User: The target is ThiS, a sulfur carrier protein from Bacteria, with this sequence: MRRGRRRVGAVIKIVVNGKDTEIEGFQSVFGLLDCLNINPLQVAVAINGEVLPRDSWAQTEIRAGDTLEIVRAVGGG
The starting binder is a nanobody, numbered here straight along its chain: QVKLQQSGGGLVQPGGSLRLSCAASESDSIGGGMGWYRQAPGNQRELVATISFLGRTKYADSVKGRFTISRDNAKNTVYLQMNNLEPGDTAVYYCNLPGNIIGDDPEEYWGQGTQVTVSS

Here is the predicted structure of the unmutated complex.
Amino acid sequence: MRRGRRRVGAVIKIVVNGKDTEIEGFQSVFGLLDCLNINPLQVAVAINGEVLPRDSWAQTEIRAGDTLEIVRAVGGG
Amino acid sequence: QVKLQQSGGGLVQPGGSLRLSCAASESDSIGGGMGWYRQAPGNQRELVATISFLGRTKYADSVKGRFTISRDNAKNTVYLQMNNLEPGDTAVYYCNLPGNIIGDDPEEYWGQGTQVTVSS
């Protein structure tokens, strides 16, 4: 199957917390959280089973087929 | 529980300005966007403006160019600067922390409402 990945008008399909989700393409992790109306200061993120440190969120692009887990960050423990 | 405390409404002449504020009592909600809605007597509640955590804004056509939404994330507060007010802007204004798609129990919160009245 041929798919054009352009900046204009494209949506991609991902899985967030076990639910099929569509977002506009070309989003970093920060962009994804903003699209989902999520406060980035309150969550931790894993992509495809791998926890991403917050320092990498701006540089990590969300791609079609990614599986994400986004959970409330628990302070202290 | 997040509580949204509104302030800043009142009575103003046409062409006047008001600034509405809405402070969240806690920042432990995982929702990041906030917004303002309004409801005039006999009408449905309608969207006025939204602002995302990163500052992306959206406005109803009827207020574009006159209203500005902004936020101070350090204070968990959103503002609506309303300039060049018209009688048609008369309504109760509500701030809103909408739910999100995380989990099975999304949390949505509404402020108590602030009356804005524009009359000569």
All structures and binding effects here are computed, not measured. The first variant combines S29D, I30V and S52F, two replacements in CDR1 and one in CDR2. How does it fare?

Reply: Predicted affinity falls sharply, so the starting design stays the best so far. There, the binder's I30 pairs backbone to backbone with the target's N39 and lies against Q42 and R72, while S52 hydrogen-bonds to the target's D34. S29 only grazes Q42 and R72. The model finds no dependable placement for the variant, so its new contacts can't be read. One plausible factor is that phenylalanine can't hydrogen-bond to D34 through its side chain as serine can.

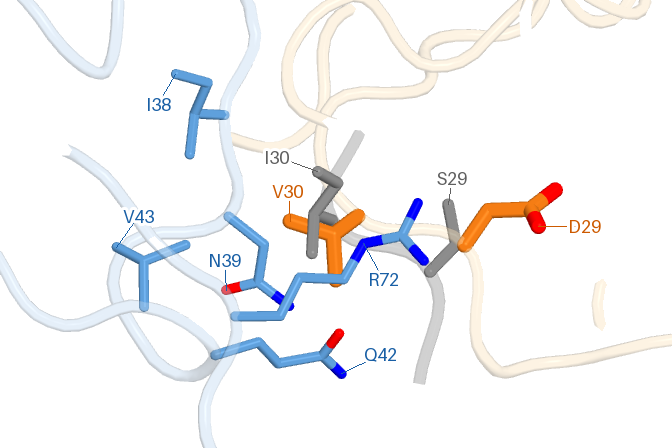
Close-up of the binder's I30V and S29D, with old side chains in gray, new ones in orange and target residues such as N39, Q42 and R72 in blue. Only one of the repeated predictions is pictured each time, with dashes for its possible hydrogen bonds; the discussion ignores those that don't recur across predictions.

User: What about G33L in CDR1 together with F53W in CDR2?

Reply: This pair is predicted to improve binding, and both replacements are carried forward. G33 offers the target's N37 a backbone hydrogen bond; L33 rests its side chain on N37 instead. W53 keeps what F53 has: a backbone hydrogen bond to D34 and packing against N39, P40 and L41 in the target's loop. D28 loses its backbone bond to the target's R72. The gain may come from extra nonpolar surface, though the two replacements aren't separated.

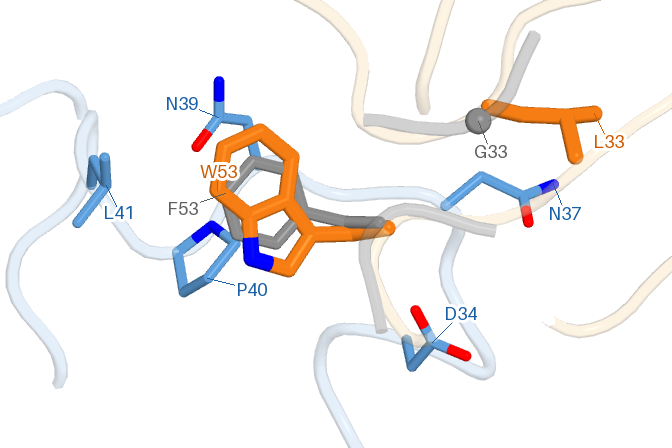
Close-up of F53W and G33L beside the target's D34, N37, N39, P40 and L41.

User: Now S29G, L33P and S52T, built on that design?

Reply: The variant is a much poorer predicted binder, and the best design so far is unchanged. Before the change, L33 covers the target's N37, S52 hydrogen-bonds to D34 and S29 brushes Q42. Afterwards no trustworthy pose emerges. Threonine keeps serine's hydroxyl, so lost polarity at 52 is not an obvious cause; proline's rigidity at 33 may be one.

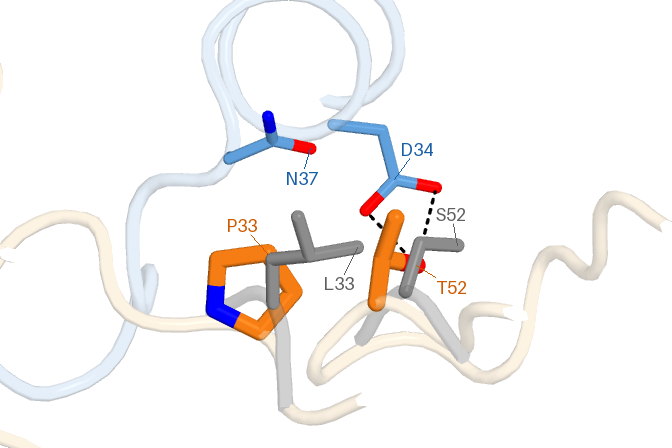
Close-up of S52T and L33P near the target's D34 and N37.

User: And G32T in CDR1 with L54E in CDR2?

Reply: It is computed to be strongly unfavorable, and neither replacement is kept. G32 shares a backbone-to-backbone hydrogen bond with the target's N37. L54 lies against D34, a helix residue, and also bonds to it through its backbone. The variant has no reliable modelled position. E54 would put a negative charge beside the negative D34, so repulsion is a likely contributor.

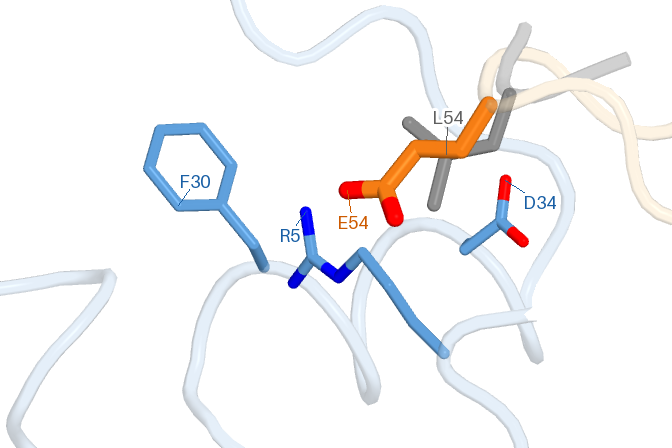
Close-up of L54E with the target's R5, F30 and D34.

User: Next come three CDR3 replacements: P98E, I101P and I102V.

Reply: Predicted affinity rises, and all three join the best design so far. E98 grazes the target's N37, where P98 has no lasting contact. P101 moves from L36 to I38. V102 touches more than I102 did: beyond I38 and I70 it reaches V43, V71 and R72, and its backbone hydrogen-bonds to R72. The unchanged D105 also gains a salt bridge with R72. A nonpolar valine suits this mostly nonpolar patch, but the credit can't be divided among the three.

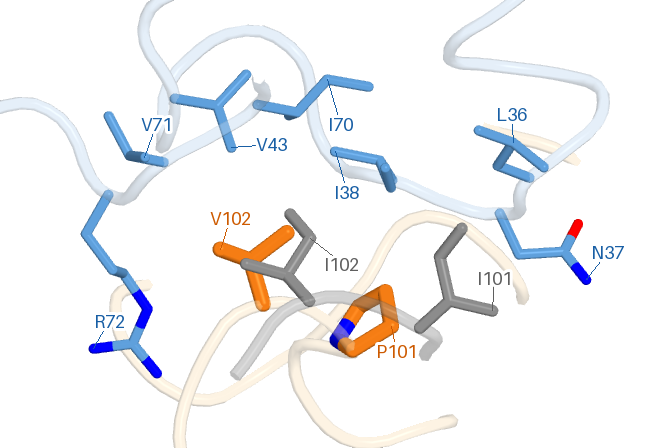
Close-up of I102V and I101P with the target's L36, I38, V43, I70, V71 and R72.

User: What happens with S52G and D105M?

Reply: This variant is a far poorer predicted binder, so S52 and D105 stay. G52 loses the hydrogen bond to the target's D34, and M105 loses the salt bridge with R72. W53's backbone bond to D34 disappears too, as does V102's packing on V43 and R72. New contacts from S27 to Q42 and from I30 to N39 and R72 don't make up for it. The likely reason is that neither new side chain can replace the polar or charged partner it removes.

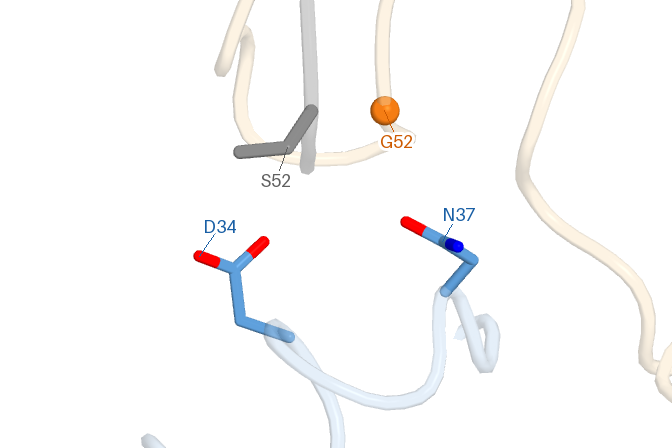
Close-up of S52G near the target's D34 and N37.

User: Then D28L, G32I and R56Y?

Reply: The combination is predicted to be very harmful, and the best design so far stands. R56, in CDR2, forms a salt bridge with the target's D34 and hydrogen-bonds to that residue's backbone. G32 pairs with N37, and D28 skims Q42 and R72. No convincing pose is found for the variant. Tyrosine has no positive charge to offer D34, which probably matters, though three changes are mixed here.

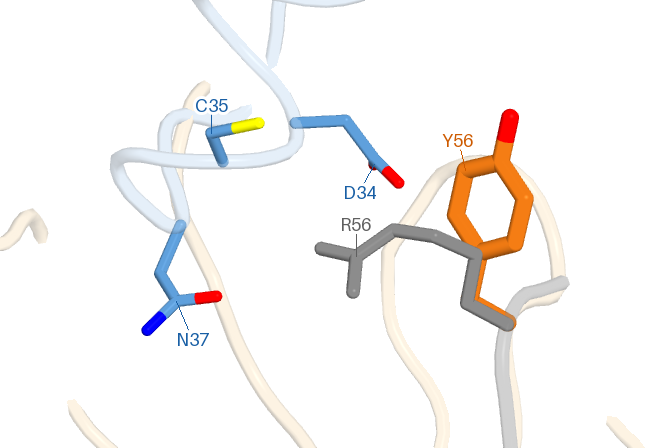
Close-up of R56Y near the target's D34, C35 and N37, with the variant laid onto the earlier design's pose.

User: Does L54Y with E98S do any better?

Reply: No, predicted affinity falls, though less steeply. Y54 keeps the backbone bond to the target's D34 and packs more widely, on F30, D34 and P40. S98 still only grazes N37, as E98 did. Elsewhere, W53 loses its backbone bond to D34 and V102 loses V43, while S27 gains a backbone bond to Q42. The larger aromatic ring may gain its contacts at the neighbors' expense. Neither replacement is kept.

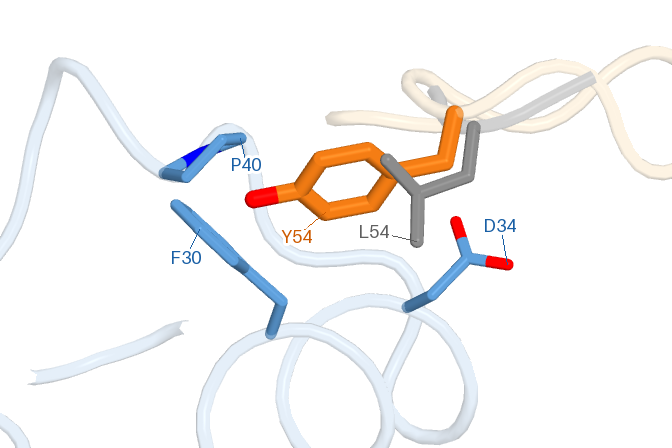
Close-up of L54Y with the target's F30, D34 and P40.

User: S27T, L33G and R56K come next.

Reply: This is a poorer predicted binder, and the best design so far remains. T27 gains a hydrogen bond to the target's Q42, but G33 gives up L33's packing on N37. K56 only skims D34, losing both the salt bridge and the hydrogen bond that R56 makes. Lysine is positive too, so charge alone seems insufficient at 56.

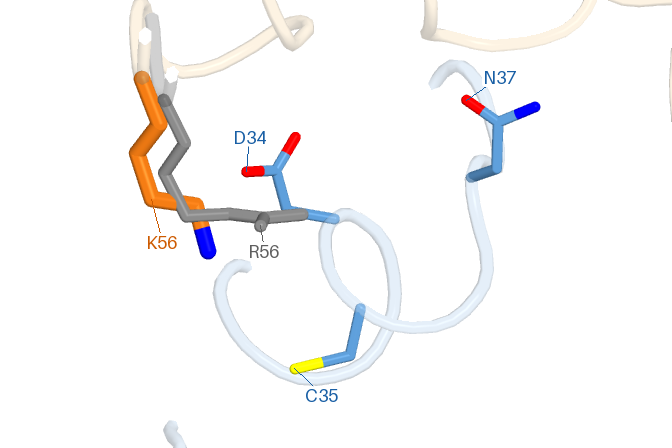
Close-up of R56K near the target's D34, C35 and N37.

User: How about D28N, L54I and R56Y?

Reply: It is computed to be unfavorable, and nothing is carried forward. N28 grazes Q42 and R72 much as D28 does. I54 retains the backbone bond and packing at the target's D34 and adds F30. Y56, however, has no steady contact, and V102 slips off V43. The missing charge at 56 is the clearest loss, although the other replacements may contribute.

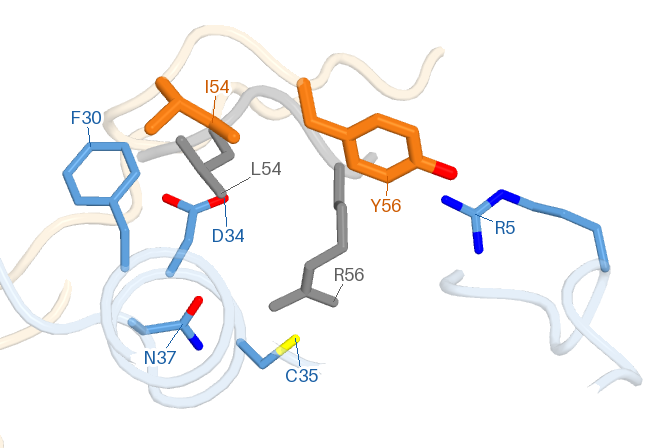
Close-up of L54I and R56Y with the target's F30, D34, C35 and N37.

User: And G32N, L33T and P101F?

Reply: Predicted affinity drops heavily, leaving the best design so far in place. G32 and L33 both meet the target's N37, and P101 rests on I38. The variant yields no dependable pose, so the contacts can't show which replacement is at fault. Added bulk at 32 and 101 is one possible cause.

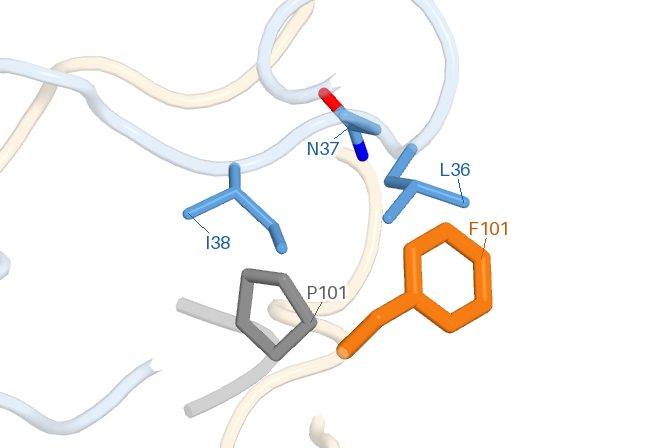
Close-up of P101F with the target's L36, N37 and I38.

User: D28R, L33K and S52N?

Reply: The variant is predicted to impair binding badly, and all three are dropped. D28 lies near the target's Q42 and R72, L33 covers N37, and S52 hydrogen-bonds to D34. Again the model settles on no credible placement. R28 would bring a positive charge close to the positive R72, so repulsion may play a part.

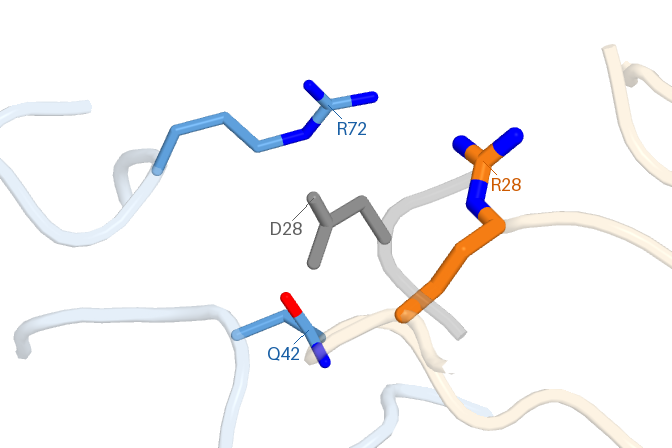
Close-up of D28R near the target's Q42 and R72, with the variant laid onto the earlier design's pose.

User: What of three neighbors in CDR1: G31K, G32N and L33M?

Reply: This is a much poorer predicted binder, and the best design so far holds. G31 brushes the target's N37 and N39, G32 bonds to N37 through its backbone, and L33 packs there. The variant's pose is too uncertain to read. Methionine is nonpolar like leucine, so suspicion falls more on the large side chains replacing two glycines.

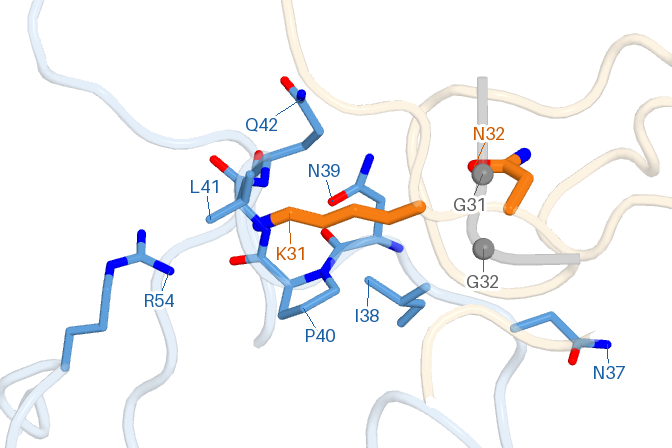
Close-up of G31K and G32N near the target's N37, I38, N39 and P40, with the variant laid onto the earlier design's pose.

User: Now G32M with two CDR3 replacements, N100D and P101L.

Reply: The set is computed to be highly unfavorable, and none is kept. N100 leans on the target's R72 and P101 on I38, while G32 pairs with N37. No secure pose is available afterwards. D100 could in principle attract R72, so its charge doesn't explain the fall; methionine's size at 32 might.

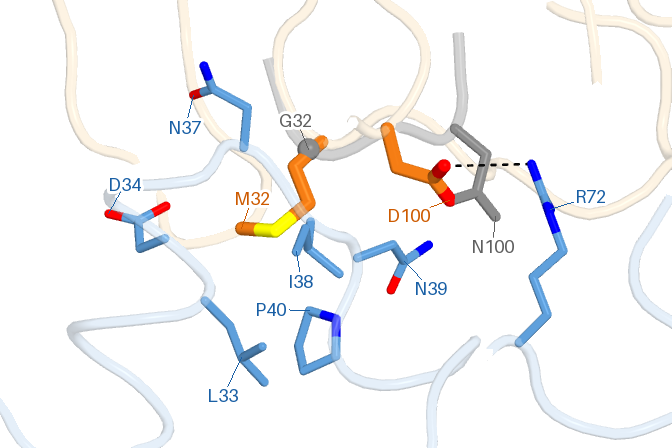
Close-up of G32M and N100D with the target's N37, I38, N39 and R72.

User: S27D, W53M and R56K?

Reply: Predicted affinity falls, and the best design so far is unchanged. M53 keeps the backbone bond to the target's D34 but packs only on P40, losing N39 and L41. K56 merely skims D34 and C35, without R56's salt bridge. V102 also loses V43 and R72. D27, I30 and N100 gain hydrogen bonds to Q42, and P101 reaches N37, yet the total is worse. Losing tryptophan's broad aromatic surface probably contributes.

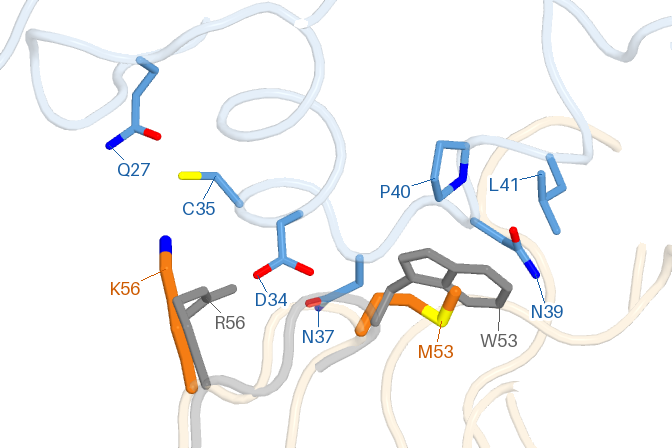
Close-up of W53M and R56K with the target's D34, C35, N39, P40 and L41.

User: What do G31N, G32N and E98Q do?

Reply: They are predicted to be very harmful together, despite several new contacts. N31 skims the target's N39, P40 and L41, and N32 packs on N39 and hydrogen-bonds to it, but G32's backbone pairing with N37 is gone. Q98 has no steady contact. D28 and N100 gain bonds to N39 and Q42. W53 swaps N39 and L41 for F30, and V102 loses V43. The larger side chains may crowd W53 out. None is retained.

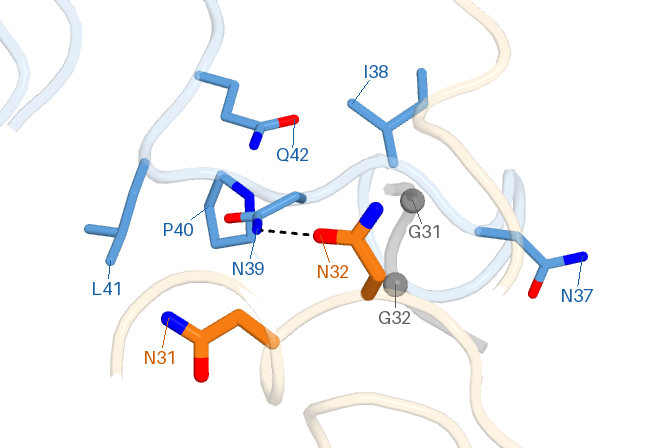
Close-up of G32N and G31N with the target's N37, N39, P40 and L41.

User: L33D, L54N and R56G?

Reply: Predicted affinity falls steeply, so L33, L54 and R56 remain. L33 packs on the target's N37, while L54 and R56 both hold D34. No believable pose replaces that arrangement. Glycine has no side chain to form R56's salt bridge, a probable part of the loss.

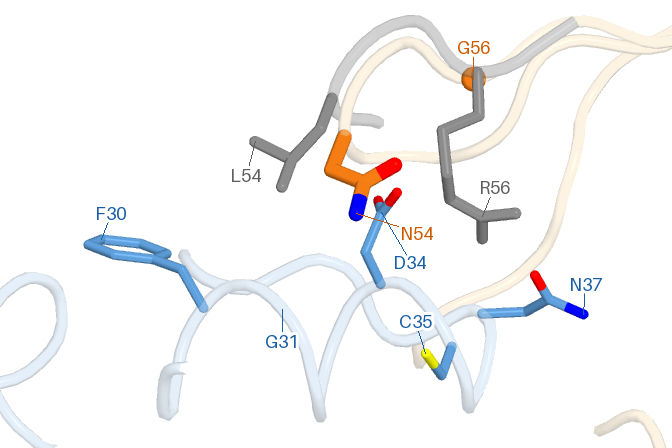
Close-up of L54N and R56G near the target's F30, D34 and C35, with the variant laid onto the earlier design's pose.

User: And just G32T and L33Q?

Reply: This is a far poorer predicted binder, and neither replacement stays. T32 packs on the target's N37 and I38 but loses the backbone pairing with N37. Q33 only brushes N37, though P101 now reaches it. Swapping nonpolar leucine for polar glutamine may weaken the packing, but these contacts alone don't account for so large a fall.

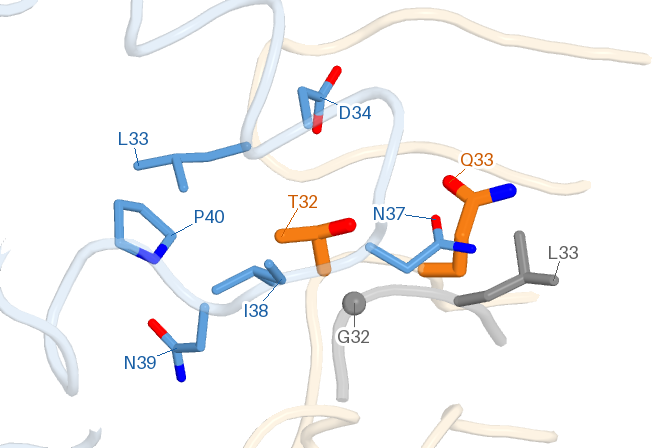
Close-up of G32T and L33Q with the target's N37, I38 and N39.

User: G32A, G99R and P106I?

Reply: The variant is a better predicted binder, and all three are carried forward. The pose shifts. A32 loses the bond to the target's N37, R99 just grazes N37, and I106 has no steady contact. N100 now pairs with N37 backbone to backbone and packs on I38, while I30 reaches N39. In exchange, L33 leaves N37, and W53 leaves N39 and P40. Alanine's small size may make it tolerable at 32, but the contacts don't fully explain the gain.

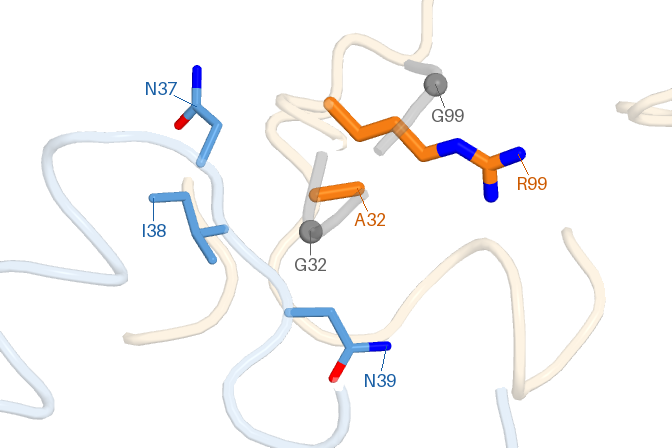
Close-up of G32A and G99R with the target's N37, I38 and N39.

User: Which design is best overall?

Reply: That last one, predicted to bind far better than the start, with a modelled interface of moderate confidence: QVKLQQSGGGLVQPGGSLRLSCAASESDSIGALMGWYRQAPGNQRELVATISWLGRTKYADSVKGRFTISRDNAKNTVYLQMNNLEPGDTAVYYCNLERNPVGDDIEEYWGQGTQVTVSS

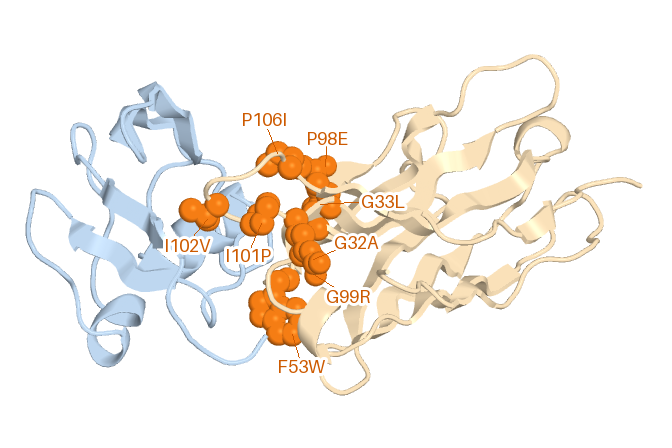
The whole final complex, with the target in pale blue, the binder in pale orange and the side chains that differ from the start as orange spheres.

User: So what does this target want from a binder?

Reply: The predictions favor a CDR2 that grips the target's D34. Arginine at 56 is the clearest preference: every variant with lysine, tyrosine or glycine there fares worse, always alongside other replacements. Serine at 52 hydrogen-bonds to D34, and each variant that changes it falls sharply. Leucine at 54 is also favored; an acid beside D34 looks risky, and even tyrosine and isoleucine, which keep contact, appear only in poorer variants. Tryptophan at 53 arrives with a gain, and methionine with a loss.

In CDR3, a nonpolar valine at 102 suits the target's I38, I70 and V71, while its backbone bonds to R72. N100 holds N37 and I38 in the final pose. Proline at 101 looks preferable to phenylalanine or leucine, though neither is tested alone.

In CDR1, I30 rests on N39 and L41. Position 32 seems to want a small residue: glycine and alanine appear in the best designs, while threonine, isoleucine, asparagine and methionine appear only in steep falls. Leucine at 33 is favored over the alternatives tried, but its final role is unclear because it no longer packs on N37. The roles of R99 and I106 are equally unsettled.